User: The target is a nucleotidyltransferase from Bacillaceae.

Target sequence: MNRKLVFKALVGSGNYHLSTPESDKDYKIFVLPFFQDLYNGKVYTRSVVGKNDEEIHDIRKLNQLFWKSNVNFVEVLFSIEIVHSESEWIKESVDQILALKKEIASMNLPYLYKACKGMFLSKSKYIETGNQETKLLVEKFGYDTKSAMHTFRILDFIERYADNEFTDFKKAIQYNETEREFLLKLKQGAFTQMEFNQLIRAKVENFEKLEAMYQQQPVKEDVKAMLEEIIYKLVANSVQYELNQED

Starting minibinder: MKKKDKDFDSFFDDDDDDDDMKEYMADLLETYKERYEDAEENGSWSAEIILLMIRLLKDFLED

Predicted structure:
């Protein structure tokens, strides 16, 4: 018994124009809960590791994920590859969400800044040691160049989004050919760790200068409420359709 | 069973409250303090970047 698809979106390096022929495709997939999930207080989540990595999430998580401004989830709204449900009533709700994507991305900018600071700090712990997936990079280059590139990108995103006055999240995450070449060189070990440390110190200085600008931005609770209403109606319709199924 | 290192991103995926996130970041701060002691004892050029991470973590926890 499969939960109904709401939408599926390409995420990660493919969405940033940072993929290479060796890159896997990563997807975030959002599904409707069963009535049984609602009754039992279950929030469905599943990760499938394979040829393509897939993360499957209950659509009810989306409102909080966007409010807390998890950029790894916000990017689904700006994905270069979105597959919708073919069901008209589901597609109508997805279209309403996507119509709000720019407002959703900028609805809690003070928290977006804090979230990116936390992501930077957490990811930075792997730069010297690597993790179970990047240990070979540390052996080869003396540090985890993949984690290093990701920490740089997080701070760079904060600069890029502010540069376009928070109007264009997609432009803030996608890189042109010149920018792509630089980030891929960083990932591929073109810089010593000392050189990287100098680069990242400069990015941190710029990041800190932007804090006041982010903190001054309005918090848009009306956008949060609009998104919550769309998801509420979608889930309510899902229960109605499920209970009307004849067996 | 496999243990996976917690990342900050996991606190957005779950219904964890802000207290769990603060505990994670406080533990991370202690990790960086230990790394700083090692780096300074060994005269490592990494000591400056580790101090920067410690300052940012302290700022994060005060918010």
């Amino acid at each position: 018994m499969n939960r109904k698809l709401v939408f599926k979106a390409l995420v990660g390096s493919g969405n940033y124009h940072l993929s290479t022929p060796e890159s896997d495709k990563d997807y975030k997939i959002f599904v409707l809960p069963f009535f049984q999930d609602l009754y039992n207080g279950k929030v469905y989540t599943r990760s499938v590791v394979g040829k393509n990595d897939e993360e499957i999430h209950d659509i009810r998580k989306l409102n909080q994920l966007f409010w807390k401004s998890n950029v790894n989830f916000v990017e689904v709204l700006f994905s270069i590859e979105i597959v919708h449900s073919e069901s008209e009533w589901i597609k109508e709700s997805v279209d309403q969400i996507l119509a709000l994507k720019k407002e959703i991305a900028s609805m809690n900018l003070p928290y977006l800044y804090k979230a990116c600071k936390g992501m930077f700090l957490s990811k930075s712990k792997y730069i010297e040691t690597g993790n179970q997936e990047t240990k070979l990079l540390v052996e080869k280059f003396g540090y985890d160049t993949k984690s290093a590139m990701h920490t740089f990108r997080i701070l760079d995103f904060i600069e890029r989004y502010a540069d376009n006055e928070f109007t264009d999240f997609k432009k803030a995450i996608q890189y042109n050919e010149t920018e792509r070449e630089f980030l891929l060189k960083l990932k591929q070990g073109a810089f010593t760790q000392m050189e990287f440390n100098q680069l990242i110190r400069a990015k941190v200085e710029n990041f800190e200068k932007l804090e006041a600008m982010y903190q001054q931005q309005p918090v848009k609770e009306d956008v949060k409420a609009m998104l919550e209403e769309i998801i509420y109606k979608l889930v309510a319709n899902s229960v109605q359709y499920e209970l009307n199924q004849e067996d | 069973m496999k243990k996976k290192d917690k990342d900050f991103d996991s606190f957005f995926d779950d219904d964890d409250d802000d207290d769990d996130m603060k505990e994670y970041m406080a533990d991370l701060l202690e990790t960086y303090k230990e790394r700083y002691e090692d780096a300074e004892e060994n005269g490592s050029w990494s000591a400056e970047i580790i101090l920067l991470m410690i300052r940012l973590l302290k700022d994060f926890l005060e918010d």

Reply: All structures and outcomes here come from computed predictions of the interface, not from measurements of affinity.

User: The first trial combines D13N and L57Q in the binder. How does it compare with the start?

Reply: The pair is predicted to be severely damaging. Binder D13 only grazes target K61 and L65, while L57, in helix 3, rests against target L121. The variant cannot be placed reliably, so its contacts are unknown. A polar glutamine may suit that leucine poorly, but the two mutations cannot be separated. The start remains the running best.

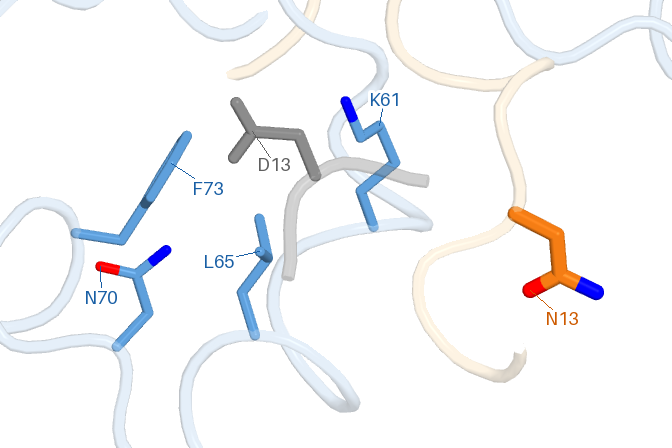
D13N near target K61, L65, N70 and F73, with the variant laid onto the earlier pose, the old side chain gray, the new one orange and target residues blue. Only one of the repeated predictions is pictured each time, with dashes for its possible hydrogen bonds; the text follows the consensus of the predictions, so the two can differ.

User: What about T31D, in helix 2?

Reply: It is predicted to be tolerated, with no real change. Neither threonine nor aspartate keeps a contact with the target, which probably explains the indifference. The mutation is not kept.

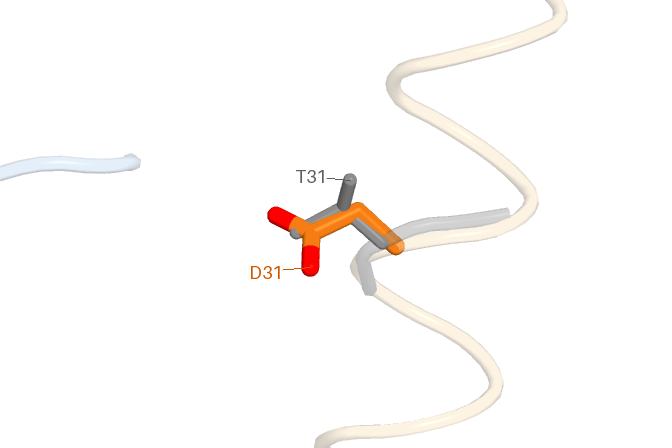
T31D, with no target residue near enough to draw.

User: And L56S, in helix 3?

Reply: This mutation is predicted to be damaging and is dropped. Binder L56 nestles among target F120, L121, V204 and E208. Serine still touches L121 and hydrogen-bonds to E208, but no longer reaches F120 or V204. The new bond and some added contacts from binder helix 1 apparently cannot replace that nonpolar packing.

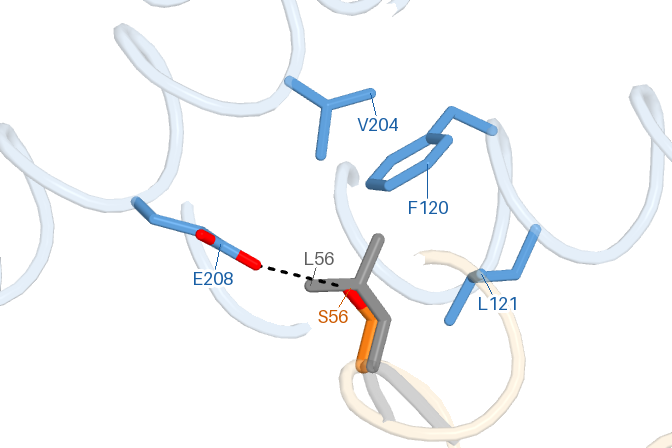
L56S with target F120, L121, V204 and E208.

User: What does D9E do in helix 1?

Reply: The prediction is that it is tolerated. Glutamate preserves the aspartate's charge and its hydrogen bond to target N72, and the longer side chain also meets target M119. That brings no clear gain, so D9 stays.

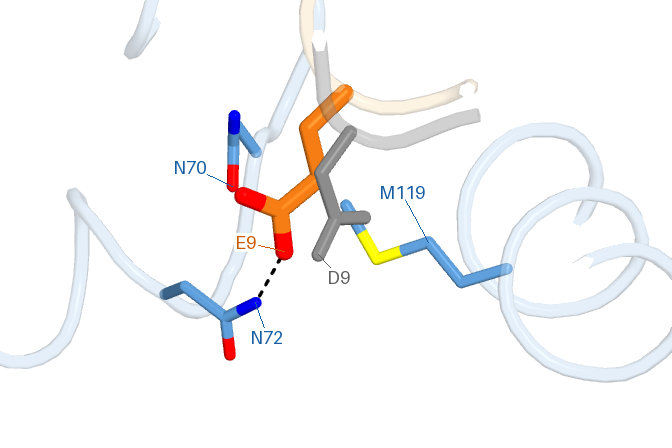
D9E with target N70, N72 and M119.

User: How do F12D and D63Y fare together?

Reply: Together they are predicted to be damaging. Binder F12, in helix 1, lies against target K68, N70 and A115, whereas aspartate only brushes L65 and N70. At the binder's C-terminus, tyrosine removes a like-charge approach to target E211 but finds no lasting contact. Losing the phenyl ring is a plausible cause, though neither mutation is tested alone. Both are discarded.

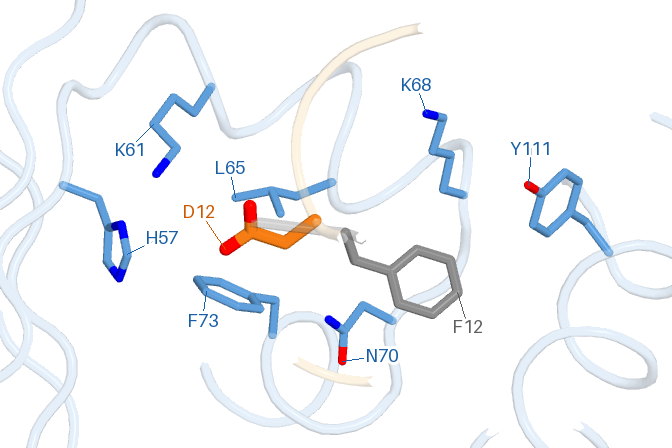
F12D with nearby target residues, including L65, K68, N70 and Y111.

User: What happens with D5V, in the N-terminal loop?

Reply: D5V is predicted to be neutral. The aspartate hardly reaches target Y126, and valine has no persistent partner. Elsewhere, binder D9 gains a backbone hydrogen bond with target N70 and binder F12 meets target M119, without changing the outcome. The start is still the running best.

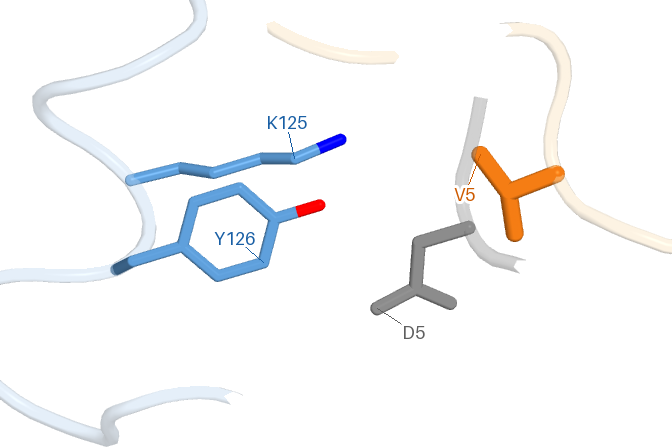
D5V with target K125 and Y126.

User: Next come M21I in helix 2 and M53R in helix 3. What is the result?

Reply: The combination is predicted to be advantageous and becomes the running best. Binder M21 skims target Y111, and isoleucine makes no regular contact. Binder M53 leans on target F120, while arginine lies along L121 and S124 and forms a salt bridge with E128. Binder R35 now also pairs with target E128, which loses its hydrogen bond to binder S46.

Arginine offers both a hydrocarbon stem for packing and a positive tip for the glutamate. That makes M53R the likelier contributor, but no trial isolates it.

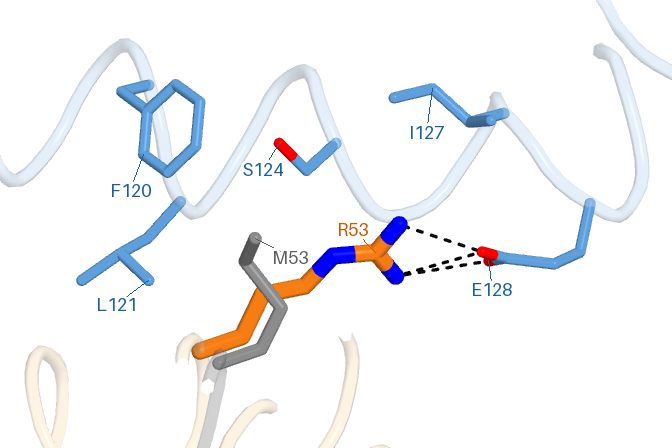
M53R with target F120, L121, S124, I127 and E128.

User: On that design, what does L57A do?

Reply: It is predicted to be advantageous, so the running best now carries M21I, M53R and L57A. Alanine touches target L121 just as leucine does. Further away, binder W45 exchanges target M194 for Y143 and gains a backbone hydrogen bond with N197. Binder S46 settles against target E128, and binder I49 leaves target R201. The smaller side chain may let helix 3 seat more comfortably, although the local contact alone does not explain the gain.

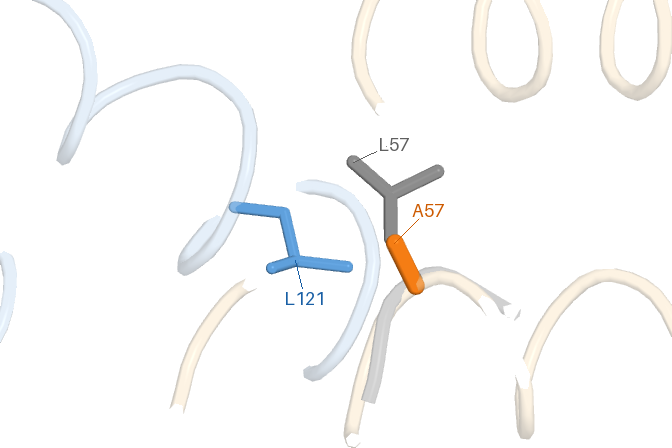
L57A with target L121.

User: What about I49E, also in helix 3?

Reply: A damaging effect is predicted, and I49 stays. The isoleucine sits against target N197 and I200. Glutamate keeps N197 and forms a salt bridge with R201, but loses I200. Binder R35 also loses its salt bridge to target E128, and binder W45 its contact with target Y143 and backbone bond with N197. A negative charge this near target E128 may unsettle the surrounding contacts, outweighing the new ion pair.

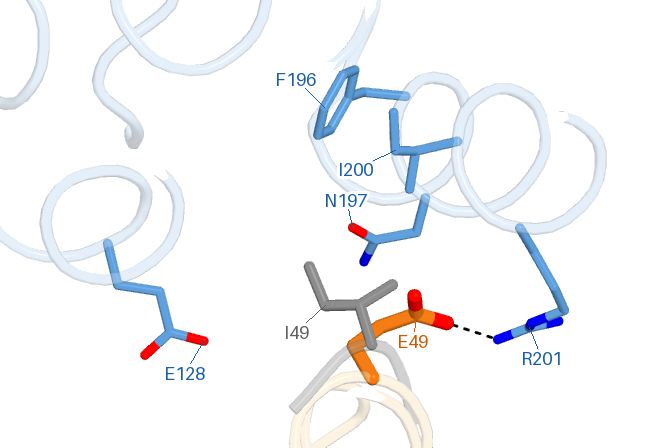
I49E with target E128, F196, N197, I200 and R201.

User: And I49N at the same position?

Reply: Asparagine is predicted to be tolerated, though it is not adopted. It also gives up target I200, but lies against N197 and hydrogen-bonds to it. The position evidently need not be hydrophobic, which suggests that glutamate's difficulty is its charge or length.

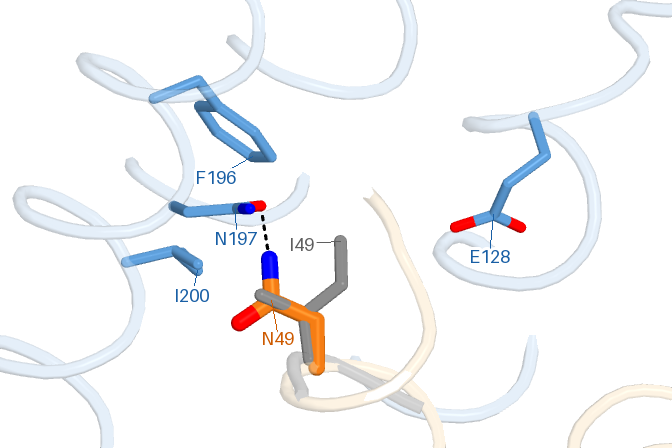
I49N with target E128, F196, N197 and I200.

User: How does the neighboring E48H fare?

Reply: E48H is predicted to be damaging, leaving the running best unchanged. Binder E48 forms a salt bridge with target R201, while histidine, shorter and mostly uncharged, holds no contact. Some packing by binder F12, D13 and W45 also changes, but the missing ion pair is the most direct explanation.

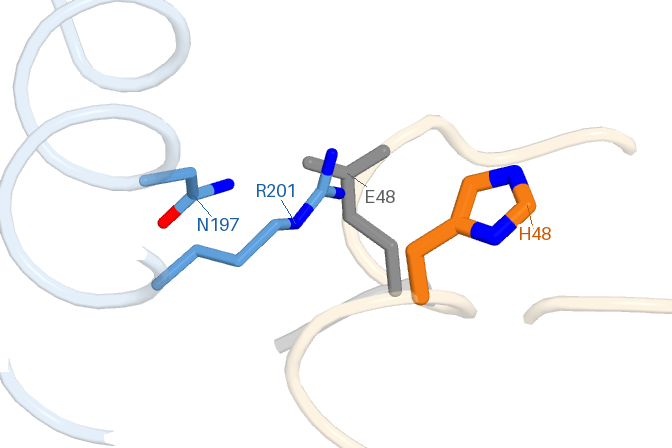
E48H with target N197 and R201.

User: What does L56Y do?

Reply: The predictions make it severely damaging, and it is rejected. In the running best, binder L56 is surrounded by target F120, L121, V204, F207 and E208. With tyrosine, no dependable binding arrangement emerges. Taken with L56S, this suggests a snug, largely nonpolar pocket that serine underfills and tyrosine overfills.

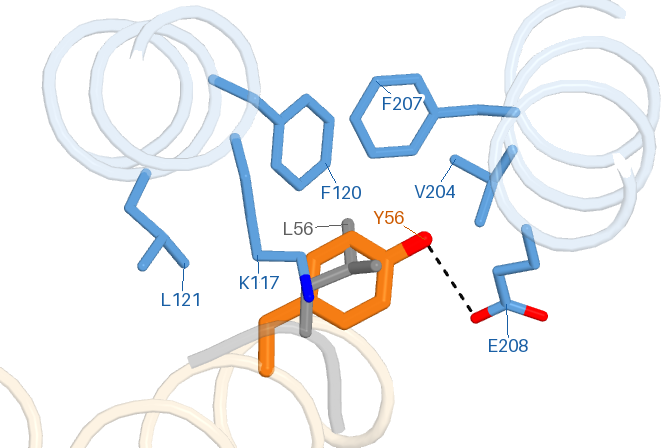
L56Y with target K117, F120, L121, V204, F207 and E208.

User: What about W45V, in the loop before helix 3?

Reply: It is predicted to be tolerated, with no net change. Tryptophan lies against target Y143, Q193 and N197. Valine touches Q193 and M194 and retains the backbone hydrogen bond with N197, while binder S46 gains a hydrogen bond to target Q193. The large ring seems dispensable, but the running best keeps W45.

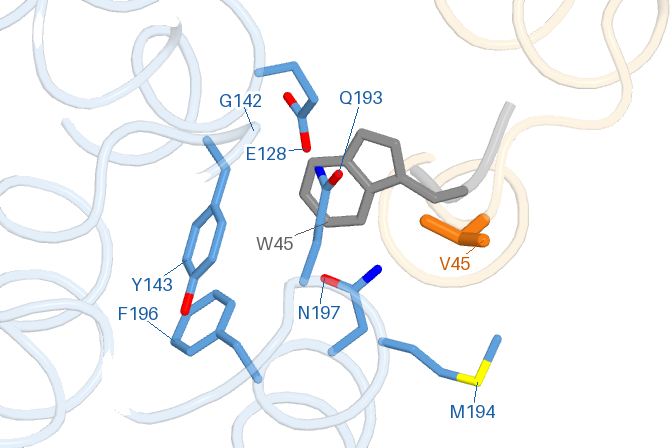
W45V with nearby target residues, including Y143, Q193, M194 and N197.

User: And K6D, in the N-terminal loop?

Reply: This charge reversal is predicted to be neutral and is not carried forward. The lysine makes only glancing contact with target K125, and aspartate has no steady partner. The pose does shift: binder F8 loses target G118 and its backbone bond with S122, binder D9 lets go of target N72, and binder D14 meets target K61. This end of the binder may have several comparable ways to sit.

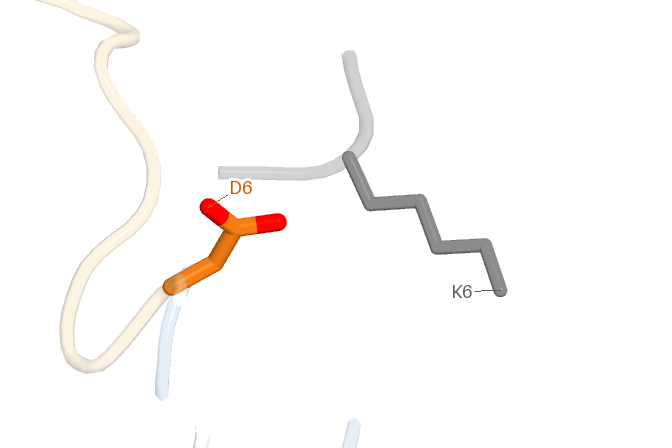
K6D, with the old binder laid onto the new pose and no target residue near enough to draw.

User: What if K6I is combined with I49E?

Reply: That pair is predicted to be damaging, and neither is kept. Isoleucine at binder position 6 loses the faint contact with target K125. E49 again trades target I200 for a salt bridge with R201 while staying against N197. The pose shifts, with the same losses at binder F8 and D9 as under K6D. Since I49E is damaging alone, it could account for the result, and the effect of K6I remains unclear.

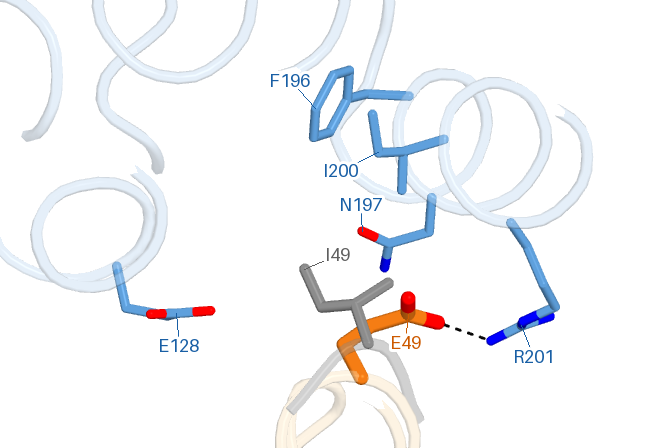
I49E, in the variant with K6I, beside target E128, F196, N197, I200 and R201.

User: And D18E, in helix 2, together with I49E?

Reply: These two are also predicted to be damaging and are set aside. Either acid at binder position 18 hydrogen-bonds to target Y111. E49 once more pairs with target R201 and leaves I200, while binder W45 loses target Y143 and its backbone bond with N197. The resemblance to I49E alone points to that mutation as the probable cause.

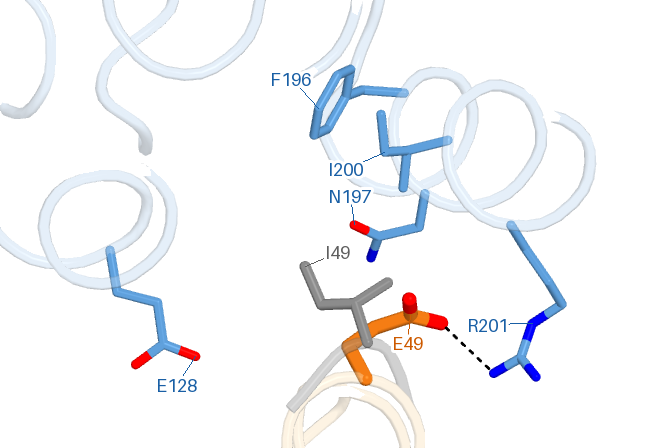
I49E, in the variant with D18E, beside target E128, F196, N197, I200 and R201.

User: What does A57Y do?

Reply: Tyrosine here is predicted to be severely damaging, so A57 stays. Alanine fits against target L121, whereas the variant yields no trustworthy placement from which to read contacts. Space is probably tight, consistent with alanine improving on leucine. The earlier result with L57Q also fits, although D13N accompanies it.

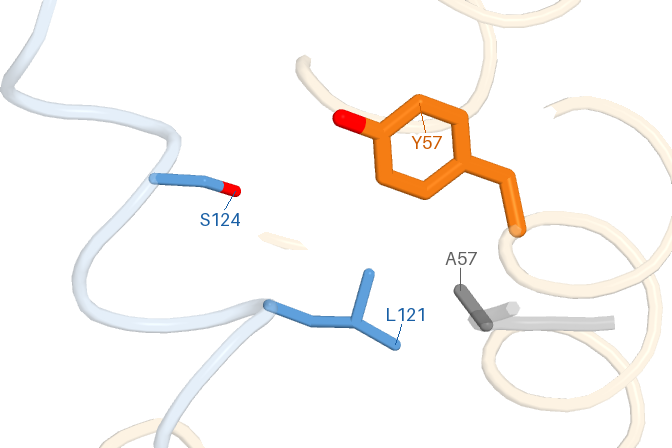
A57Y with target L121 and S124.

User: Which design is best overall, and what does this target want from a binder?

Reply: The best carries M21I, M53R and L57A. It is predicted to be far better than the start, and its interface is modelled with confidence.

Final sequence: MKKKDKDFDSFFDDDDDDDDIKEYMADLLETYKERYEDAEENGSWSAEIILLRIRLAKDFLED

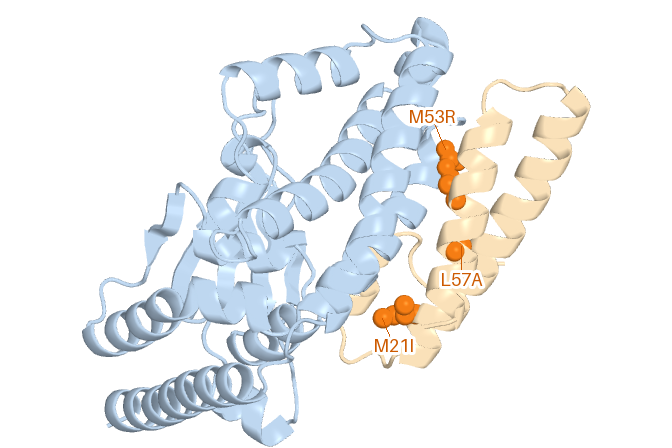
The whole final complex, with the target pale blue, the binder pale orange and side chains that differ from the start as orange spheres.

The predictions favor a closely fitted nonpolar center around target F120 and L121. Binder position 56 does best with leucine, which also reaches target V204 and F207, and position 57 with a small alanine. Binder M25, L28 and F60 extend this packing, while Y24 and Y32 hydrogen-bond around target K125, though none of these is varied. In helix 1, binder F8 and F12 lay aromatic rings around target A115, and the case for keeping F12 rests on a paired mutation.

Around that center, the predictions favor complementary charges: binder E48 against target R201, and binder R35 and R53 against target E128, with R53 supported only alongside M21I. Binder position 49 accepts isoleucine or neutral asparagine, and position 45 tryptophan or valine. Positions 5, 6, 9 and 31 tolerate the single mutations tried, without benefit.

The mutations they disfavor are tyrosine at binder position 56 or 57, serine at 56, histidine in place of E48, and glutamate at 49, even though that glutamate makes a salt bridge of its own.